# Reading an antibody interface with a head decoration protein

The target is a head decoration protein from Thermodesulfobacteriota, possibly a single domain of it. The binder is an antibody Fv, made of heavy-chain and light-chain variable domains.

Target sequence: MPVKTESNTLSDGLKWEQDANYSRAKVTIAYHAKAPLLAVLGQVTTSGKYKPLNPAGDDGTEKAAGISLLAVDASGGDCAGVILNDDALVNMDALVWPDAITVEQKAAAIVELSALGIKAVSVA

Starting design: VH: QVQLVQSGAEVKKPGASVKVSCKASGYTFHYSLMNWVRQAPRQGLEWMGMIASNSGTTRYAQKFKDRVTMTRDTSTSTVYMELSSLRSEDTAVYYCARIDVYYPGGPMDYWGQGTLVTVSS VL: DIVMTQTPLSLSVTPGQPASISCRSSESLDIGDWGGYLYWYLHKPGQPPQLLIYLGSNLYSGVPDRFSGSGSGTDFTLKISRVEAEDVGVYYCMQSLHTPYTFGGGTKVEIK

Predicted starting complex, target first:
Amino acid sequence: MPVKTESNTLSDGLKWEQDANYSRAKVTIAYHAKAPLLAVLGQVTTSGKYKPLNPAGDDGTEKAAGISLLAVDASGGDCAGVILNDDALVNMDALVWPDAITVEQKAAAIVELSALGIKAVSVA
Amino acid sequence: QVQLVQSGAEVKKPGASVKVSCKASGYTFHYSLMNWVRQAPRQGLEWMGMIASNSGTTRYAQKFKDRVTMTRDTSTSTVYMELSSLRSEDTAVYYCARIDVYYPGGPMDYWGQGTLVTVSS
Amino acid sequence: DIVMTQTPLSLSVTPGQPASISCRSSESLDIGDWGGYLYWYLHKPGQPPQLLIYLGSNLYSGVPDRFSGSGSGTDFTLKISRVEAEDVGVYYCMQSLHTPYTFGGGTKVEIK
């Protein structure tokens, strides 16, 4: 049976958070990046800006640093975004990953999110 | 078989530092968090923090944030917890405990044998 | 920080009789239909803590079915249907909903 990708709602993925003022942060989504809703993001070490996780990278974005709470398209320049970056619970199956990510790379990112206090849980 | 083997007991003076090791085997080290939990004499269990085995990302309890450093060596599958500026109230048994992030709820399911650290003048 | 309060502080139980331990959290641990982020551990003398119950009510692999967990919100209970000699030790509840992860004060269970 084919799996179709549909737009997610926030409630499909975010199940609990401590307090929106605590668990969420306003950030900059880097020029050229597209961050779908519930995308796992990395943070560029030198600029502090966010873009989708790049497991093969070396600029800091190879480490999971948050989850996008907005759909943001920064193809025309840096854009404002909101991320989840602290104590929260998310549906593992609702997270959006970069293309061609391996099972091992997903596991590594989930461990990194857990270290931030973001627990990815599968309920099925 | 999952095993967590910790370094041996230590005796320290106030103001010194201690570094406790926890060597993991029997599972994929990269897909886990290592937690550190301590128990002072006749006290309960107290969580100190955790480290992502793969990246070294850490989260510390606020109480210990300025004195604790957690590191890991992926080549030996070993996690370290260093506690500095030791006080007599840091006398405790220190445990490492793993979380497998794929296990439902992420419980601390396997624990090391514990390391007694005694801080005395 | 989420404060975890256990009662009673100790229990003296005749072998074969039931035991019940209560844990109250300062904030709700519910996560909707996913259960409560509450765990039960047993700390026997000379051994590291061992996991009994995860996510409020789920029995960890290898744990006897005389142990059960229940509750929701801020109130959770561990029950032992028939206490046996190997059940002696200190029982702790713990929450991992958010950091710092916190334990209850412990309940010592003894055989009389």

The site has two main parts. The heavy chain meets a target helix spanning Glu104 to Leu116, while the light chain covers strands bearing Trp16, Leu89 and Lys119. Both reach a target loop at Asp87.

Residues are numbered sequentially along each chain, rather than by an antibody convention. Every structure and binding effect described here is computed, not measured. Each candidate makes one change to the working design, the best design so far.

## The CDR3 loops

Problem: What happens on changing light-chain leucine 97 to tyrosine, in CDR-L3?

Solution: The modelled interaction gets weaker. Leucine rests against target Trp16, whereas the tyrosine candidate has no reliable predicted arrangement. The larger ring may fit poorly, and leucine stays.

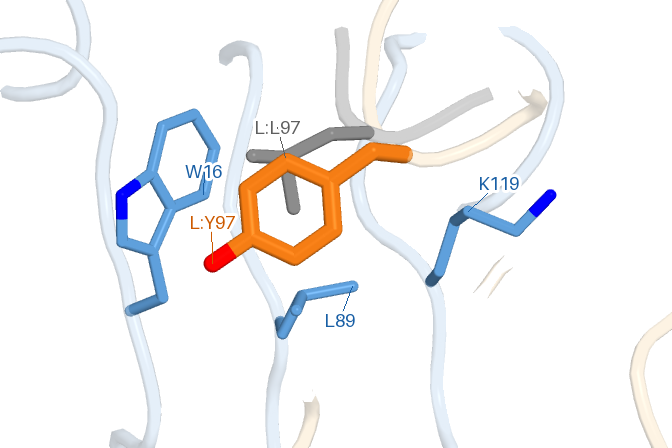
Light-chain leucine 97 to tyrosine, with the old side chain gray, the new one orange, and target Trp16, Leu89 and Lys119 blue. Here and below, any dashes link polar atoms that lie close in one sampled model; the description keeps to bonds found in a majority of the models.

Problem: How does heavy-chain valine 101 to glutamine, in CDR-H3, fare?

Solution: It is computed to be unfavorable. Valine touches Ile110 and Val111 on the target helix, and glutamine cannot be placed with confidence. A polar amide probably suits this greasy patch less well.

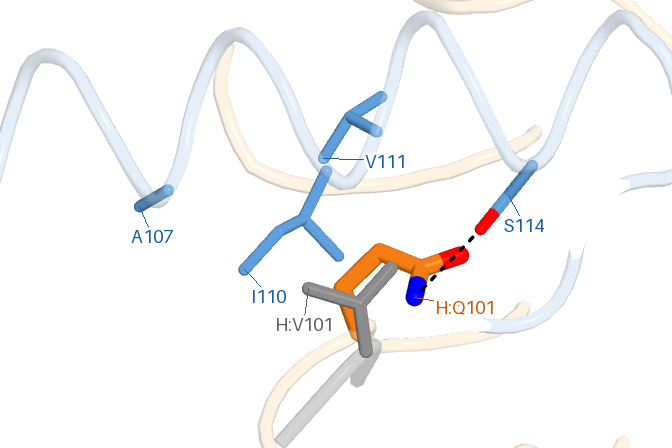
Heavy-chain valine 101 to glutamine, with target Ile110 and Val111.

## The strands and the helix

Problem: What comes of changing light-chain tryptophan 34 to phenylalanine, in CDR-L1?

Solution: Predicted binding is about the same. Tryptophan spreads over target Lys15, Leu89, Asn91, Val121 and Val123, while the smaller ring meets Val121, Ser122 and Val123. Heavy-chain Ser55 also gains a backbone hydrogen bond to target Lys63. The working design keeps tryptophan.

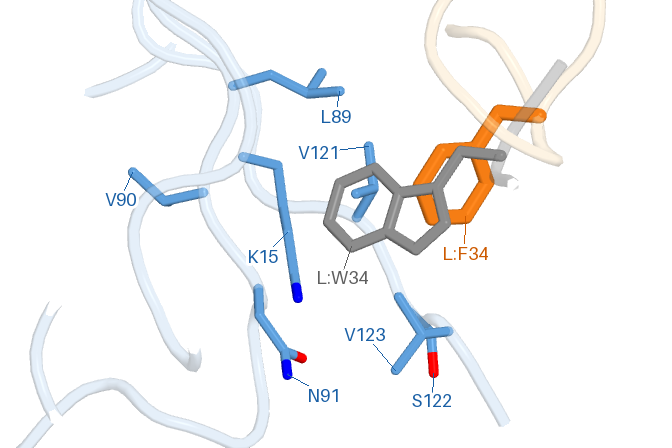
Light-chain tryptophan 34 to phenylalanine, with target Lys15, Leu89, Val121 and Val123.

Problem: What about heavy-chain methionine 50 to asparagine, in CDR-H2?

Solution: This weakens the modelled interaction. Methionine lies against target Ala115, but the geometry with asparagine is uncertain. A shorter, polar side chain plausibly cannot replace that nonpolar contact.

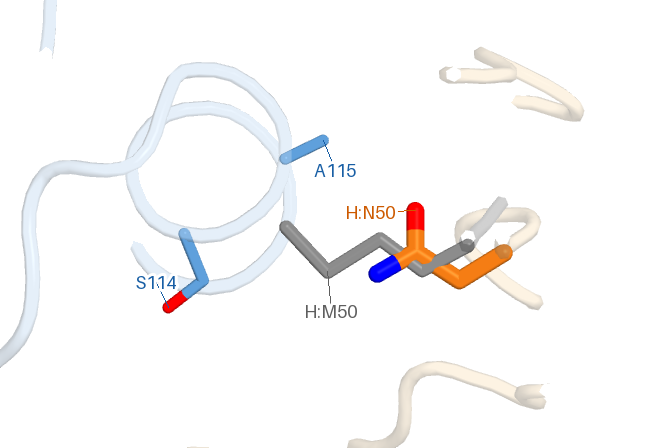
Heavy-chain methionine 50 to asparagine, with target Ser114 and Ala115.

Problem: How does light-chain tryptophan 34 to methionine compare?

Solution: The change is computed to be roughly neutral and is not kept. Of tryptophan's target partners, methionine retains Lys15 and Val121, suggesting that an aromatic ring is optional here.

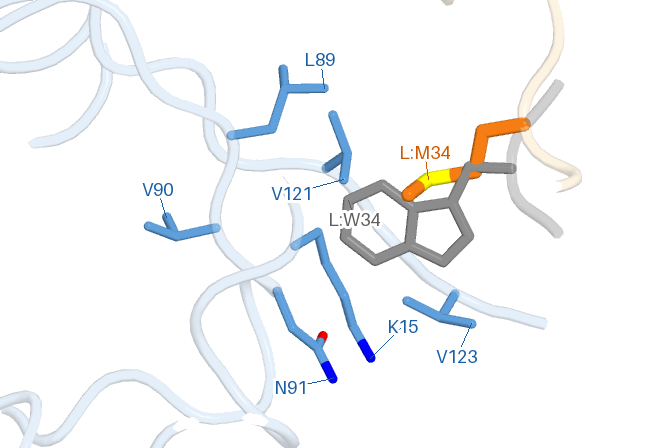
Light-chain tryptophan 34 to methionine, with target Lys15, Leu89 and Val121.

## CDR-L3 and the acidic loop

Problem: What follows from changing light-chain serine 96 to valine?

Solution: The computed effect is unfavorable. Serine hydrogen-bonds through its backbone to target Lys119, and the valine candidate yields no dependable structure. Valine has the same backbone atoms, so its branched side chain may instead disturb the loop.

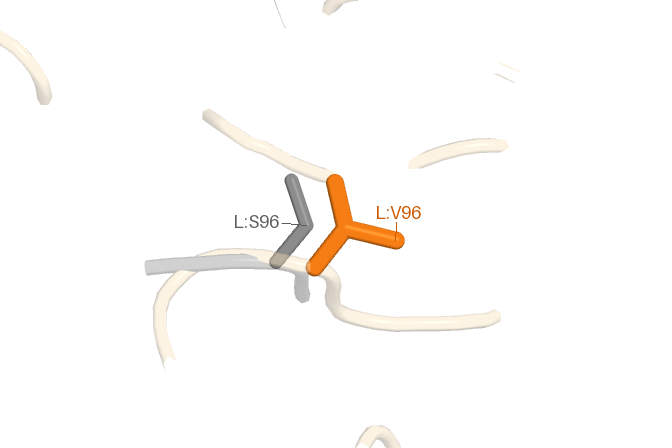
Light-chain serine 96 to valine, with no target residue close enough to be drawn.

Problem: What does light-chain histidine 98 to glutamine do?

Solution: The modelled interaction gets much stronger, and this candidate becomes the working design. Histidine sits against target Trp16 and Asp87. Glutamine keeps the Asp87 contact and exchanges Trp16 for target Gln18, which it both touches and hydrogen-bonds. Its flexible amide seems to reach a polar partner that the ring does not.

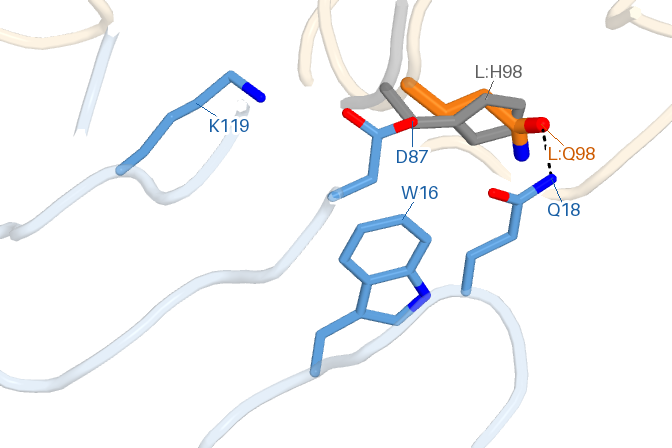
Light-chain histidine 98 to glutamine, with target Trp16, Gln18 and Asp87.

Problem: Next door, how does light-chain leucine 97 to phenylalanine fare?

Solution: It is computed to be strongly unfavorable. In the working design, leucine contacts target Trp16 and Leu89, and its backbone hydrogen-bonds to Lys119. Phenylalanine, like tyrosine, leaves the arrangement unresolved, which points to the ring rather than tyrosine's hydroxyl as the likely difficulty.

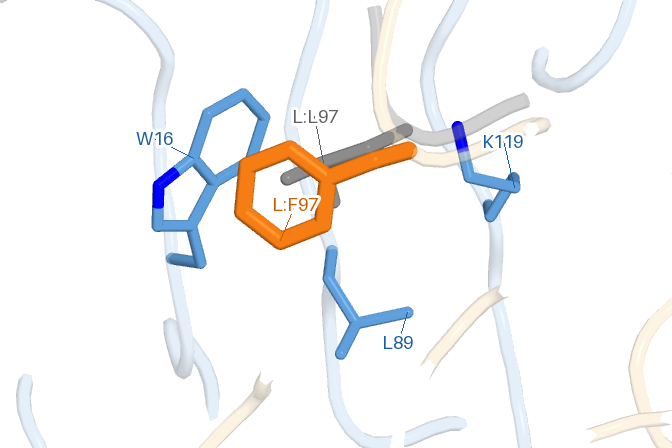
Light-chain leucine 97 to phenylalanine, with target Trp16, Leu89 and Lys119.

Problem: What is the effect of heavy-chain arginine 59 to tyrosine, in CDR-H2?

Solution: The modelled interaction becomes far weaker. Arginine forms salt bridges with target Asp86 and Asp87 and a hydrogen bond to the Leu116 backbone. No trustworthy placement emerges for tyrosine, but losing the positive charge beside this acidic loop is a likely cause.

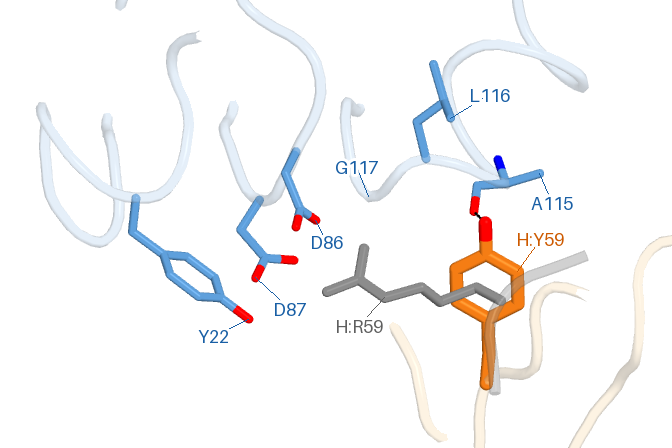
Heavy-chain arginine 59 to tyrosine, with target Asp86, Asp87 and Leu116.

## Nonpolar surfaces across the site

Problem: What happens with light-chain tryptophan 34 to isoleucine?

Solution: Predicted binding hardly moves, so tryptophan stays. Isoleucine only grazes target Lys15, Leu89 and Val121, while heavy-chain Asn54 gains packing against target Glu112. Tryptophan's broad footprint apparently contributes less than its size suggests.

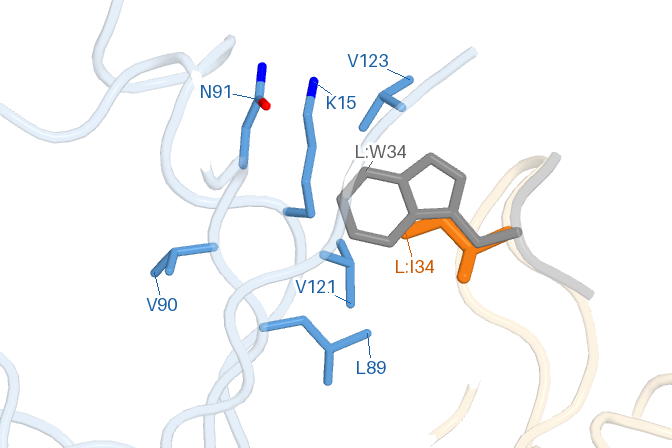
Light-chain tryptophan 34 to isoleucine, with target Lys15, Leu89 and Val121.

Problem: And light-chain leucine 97 to valine?

Solution: The change is computed to be unfavorable. Valine still touches target Trp16 but loses Leu89 and the backbone hydrogen bond to Lys119. Light-chain Tyr37 also parts from target Leu89. Taken with the aromatic candidates, this suggests a space matched to leucine's length and shape.

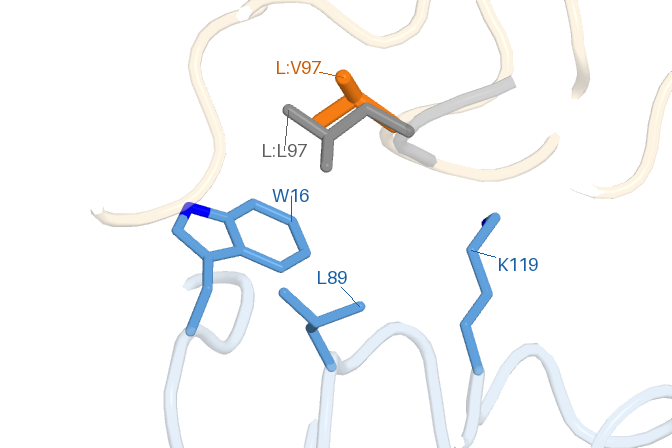
Light-chain leucine 97 to valine, with target Trp16, Leu89 and Lys119.

Problem: What comes of heavy-chain tyrosine 102 to phenylalanine, in CDR-H3?

Solution: The modelled interaction gets stronger, and the change joins the working design. Tyrosine contacts target Met92 and Ala107, while phenylalanine lies along Ala107, Ile110 and Val111. Removing the hydroxyl probably lets the ring settle onto the helix's nonpolar face. Elsewhere, heavy-chain Val101 gains target Ser114, heavy-chain Ala52 loses target Val111, and light-chain Leu97 loses its backbone bond to target Lys119.

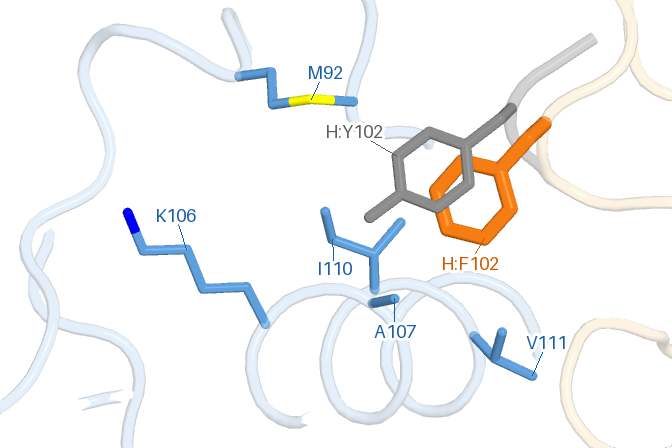
Heavy-chain tyrosine 102 to phenylalanine, with target Met92, Ala107, Ile110 and Val111.

Problem: How does light-chain tyrosine 37 to methionine, in CDR-L1, compare?

Solution: Its computed effect is strongly unfavorable. Both side chains touch target Leu89 and Lys119. Farther away, a hydrogen bond to target Glu112 passes from heavy-chain Asn54 to Ser55, and heavy-chain Val101 loses target Ser114, among other shifts. These contacts do not explain so large an effect.

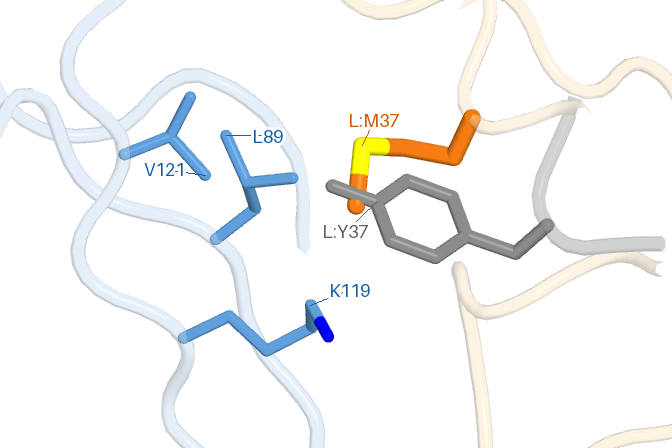
Light-chain tyrosine 37 to methionine, with target Leu89, Lys119 and Val121.

## CDR-H2 along the helix

Problem: What does heavy-chain serine 55 to aspartate do?

Solution: The modelled interaction weakens greatly. Serine nestles against target Lys63 and Glu112, with a backbone hydrogen bond to Lys63. The aspartate candidate cannot be modelled reliably, though repulsion from Glu112 may outweigh any attraction to the lysine.

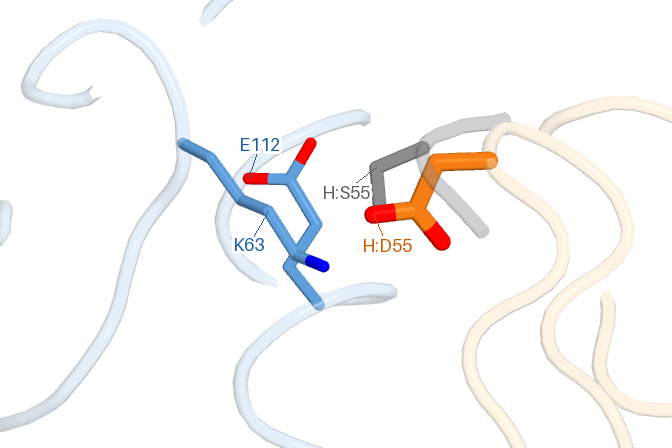
Heavy-chain serine 55 to aspartate, with target Lys63 and Glu112.

Problem: What about heavy-chain threonine 57 to aspartate?

Solution: This is computed to be highly unfavorable. Threonine rests on target Ala115 and Leu116, which aspartate gives up for a salt bridge to Lys63. Heavy-chain Leu33 and Met50 also lose target Ala115. Neither the new bridge nor packing gained elsewhere appears to repay uncovering this end of the helix.

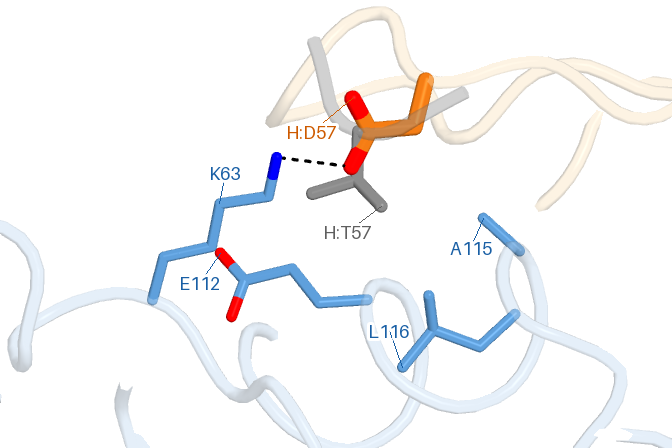
Heavy-chain threonine 57 to aspartate, with target Lys63, Ala115 and Leu116.

Problem: What follows from heavy-chain threonine 58 to glycine?

Solution: The modelled interaction is essentially unchanged, and threonine remains. Either residue merely brushes target Ala115, so this side chain probably adds little to the interface.

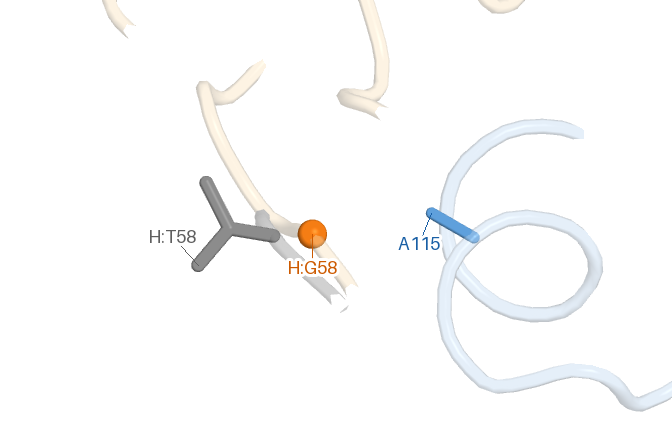
Heavy-chain threonine 58 to glycine, with target Ala115.

## The whole interface

The best design combines light-chain histidine 98 to glutamine with heavy-chain tyrosine 102 to phenylalanine. Its modelled interaction is much stronger than the starting design's, and its interface is predicted with moderate confidence.

Final design: VH: QVQLVQSGAEVKKPGASVKVSCKASGYTFHYSLMNWVRQAPRQGLEWMGMIASNSGTTRYAQKFKDRVTMTRDTSTSTVYMELSSLRSEDTAVYYCARIDVFYPGGPMDYWGQGTLVTVSS VL: DIVMTQTPLSLSVTPGQPASISCRSSESLDIGDWGGYLYWYLHKPGQPPQLLIYLGSNLYSGVPDRFSGSGSGTDFTLKISRVEAEDVGVYYCMQSLQTPYTFGGGTKVEIK

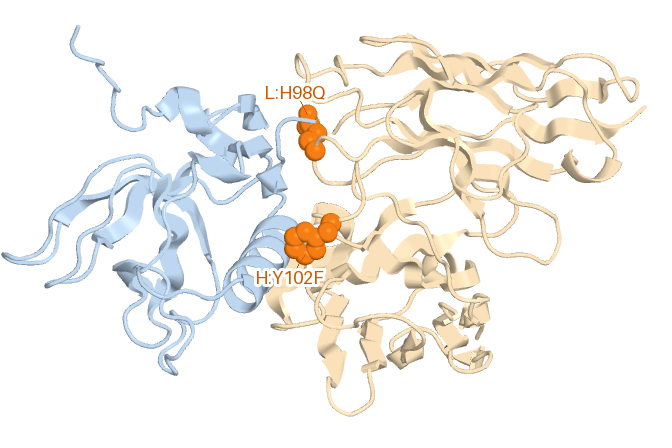
The final complex, with the target pale blue, the binder pale orange and side chains that differ from the start as orange spheres.

Along the target helix, the predictions favor nonpolar cover from heavy-chain Met50, Val101 and Phe102, with Thr57 against target Ala115 and Leu116. At the acidic loop, they favor the positive charge of heavy-chain Arg59.

On the light chain, they favor a hydrogen-bonding glutamine at 98 facing target Gln18, leucine at 97, a small serine at 96 and tyrosine at 37. Light-chain position 34 tolerates each hydrophobic replacement tried, and heavy-chain position 58 tolerates glycine.

The predictions argue against aspartate at heavy-chain 55 or 57, polar amides at heavy-chain 50 or 101, and tyrosine at heavy-chain 59. On the light chain, they disfavor aromatic rings or valine at 97, valine at 96 and methionine at 37.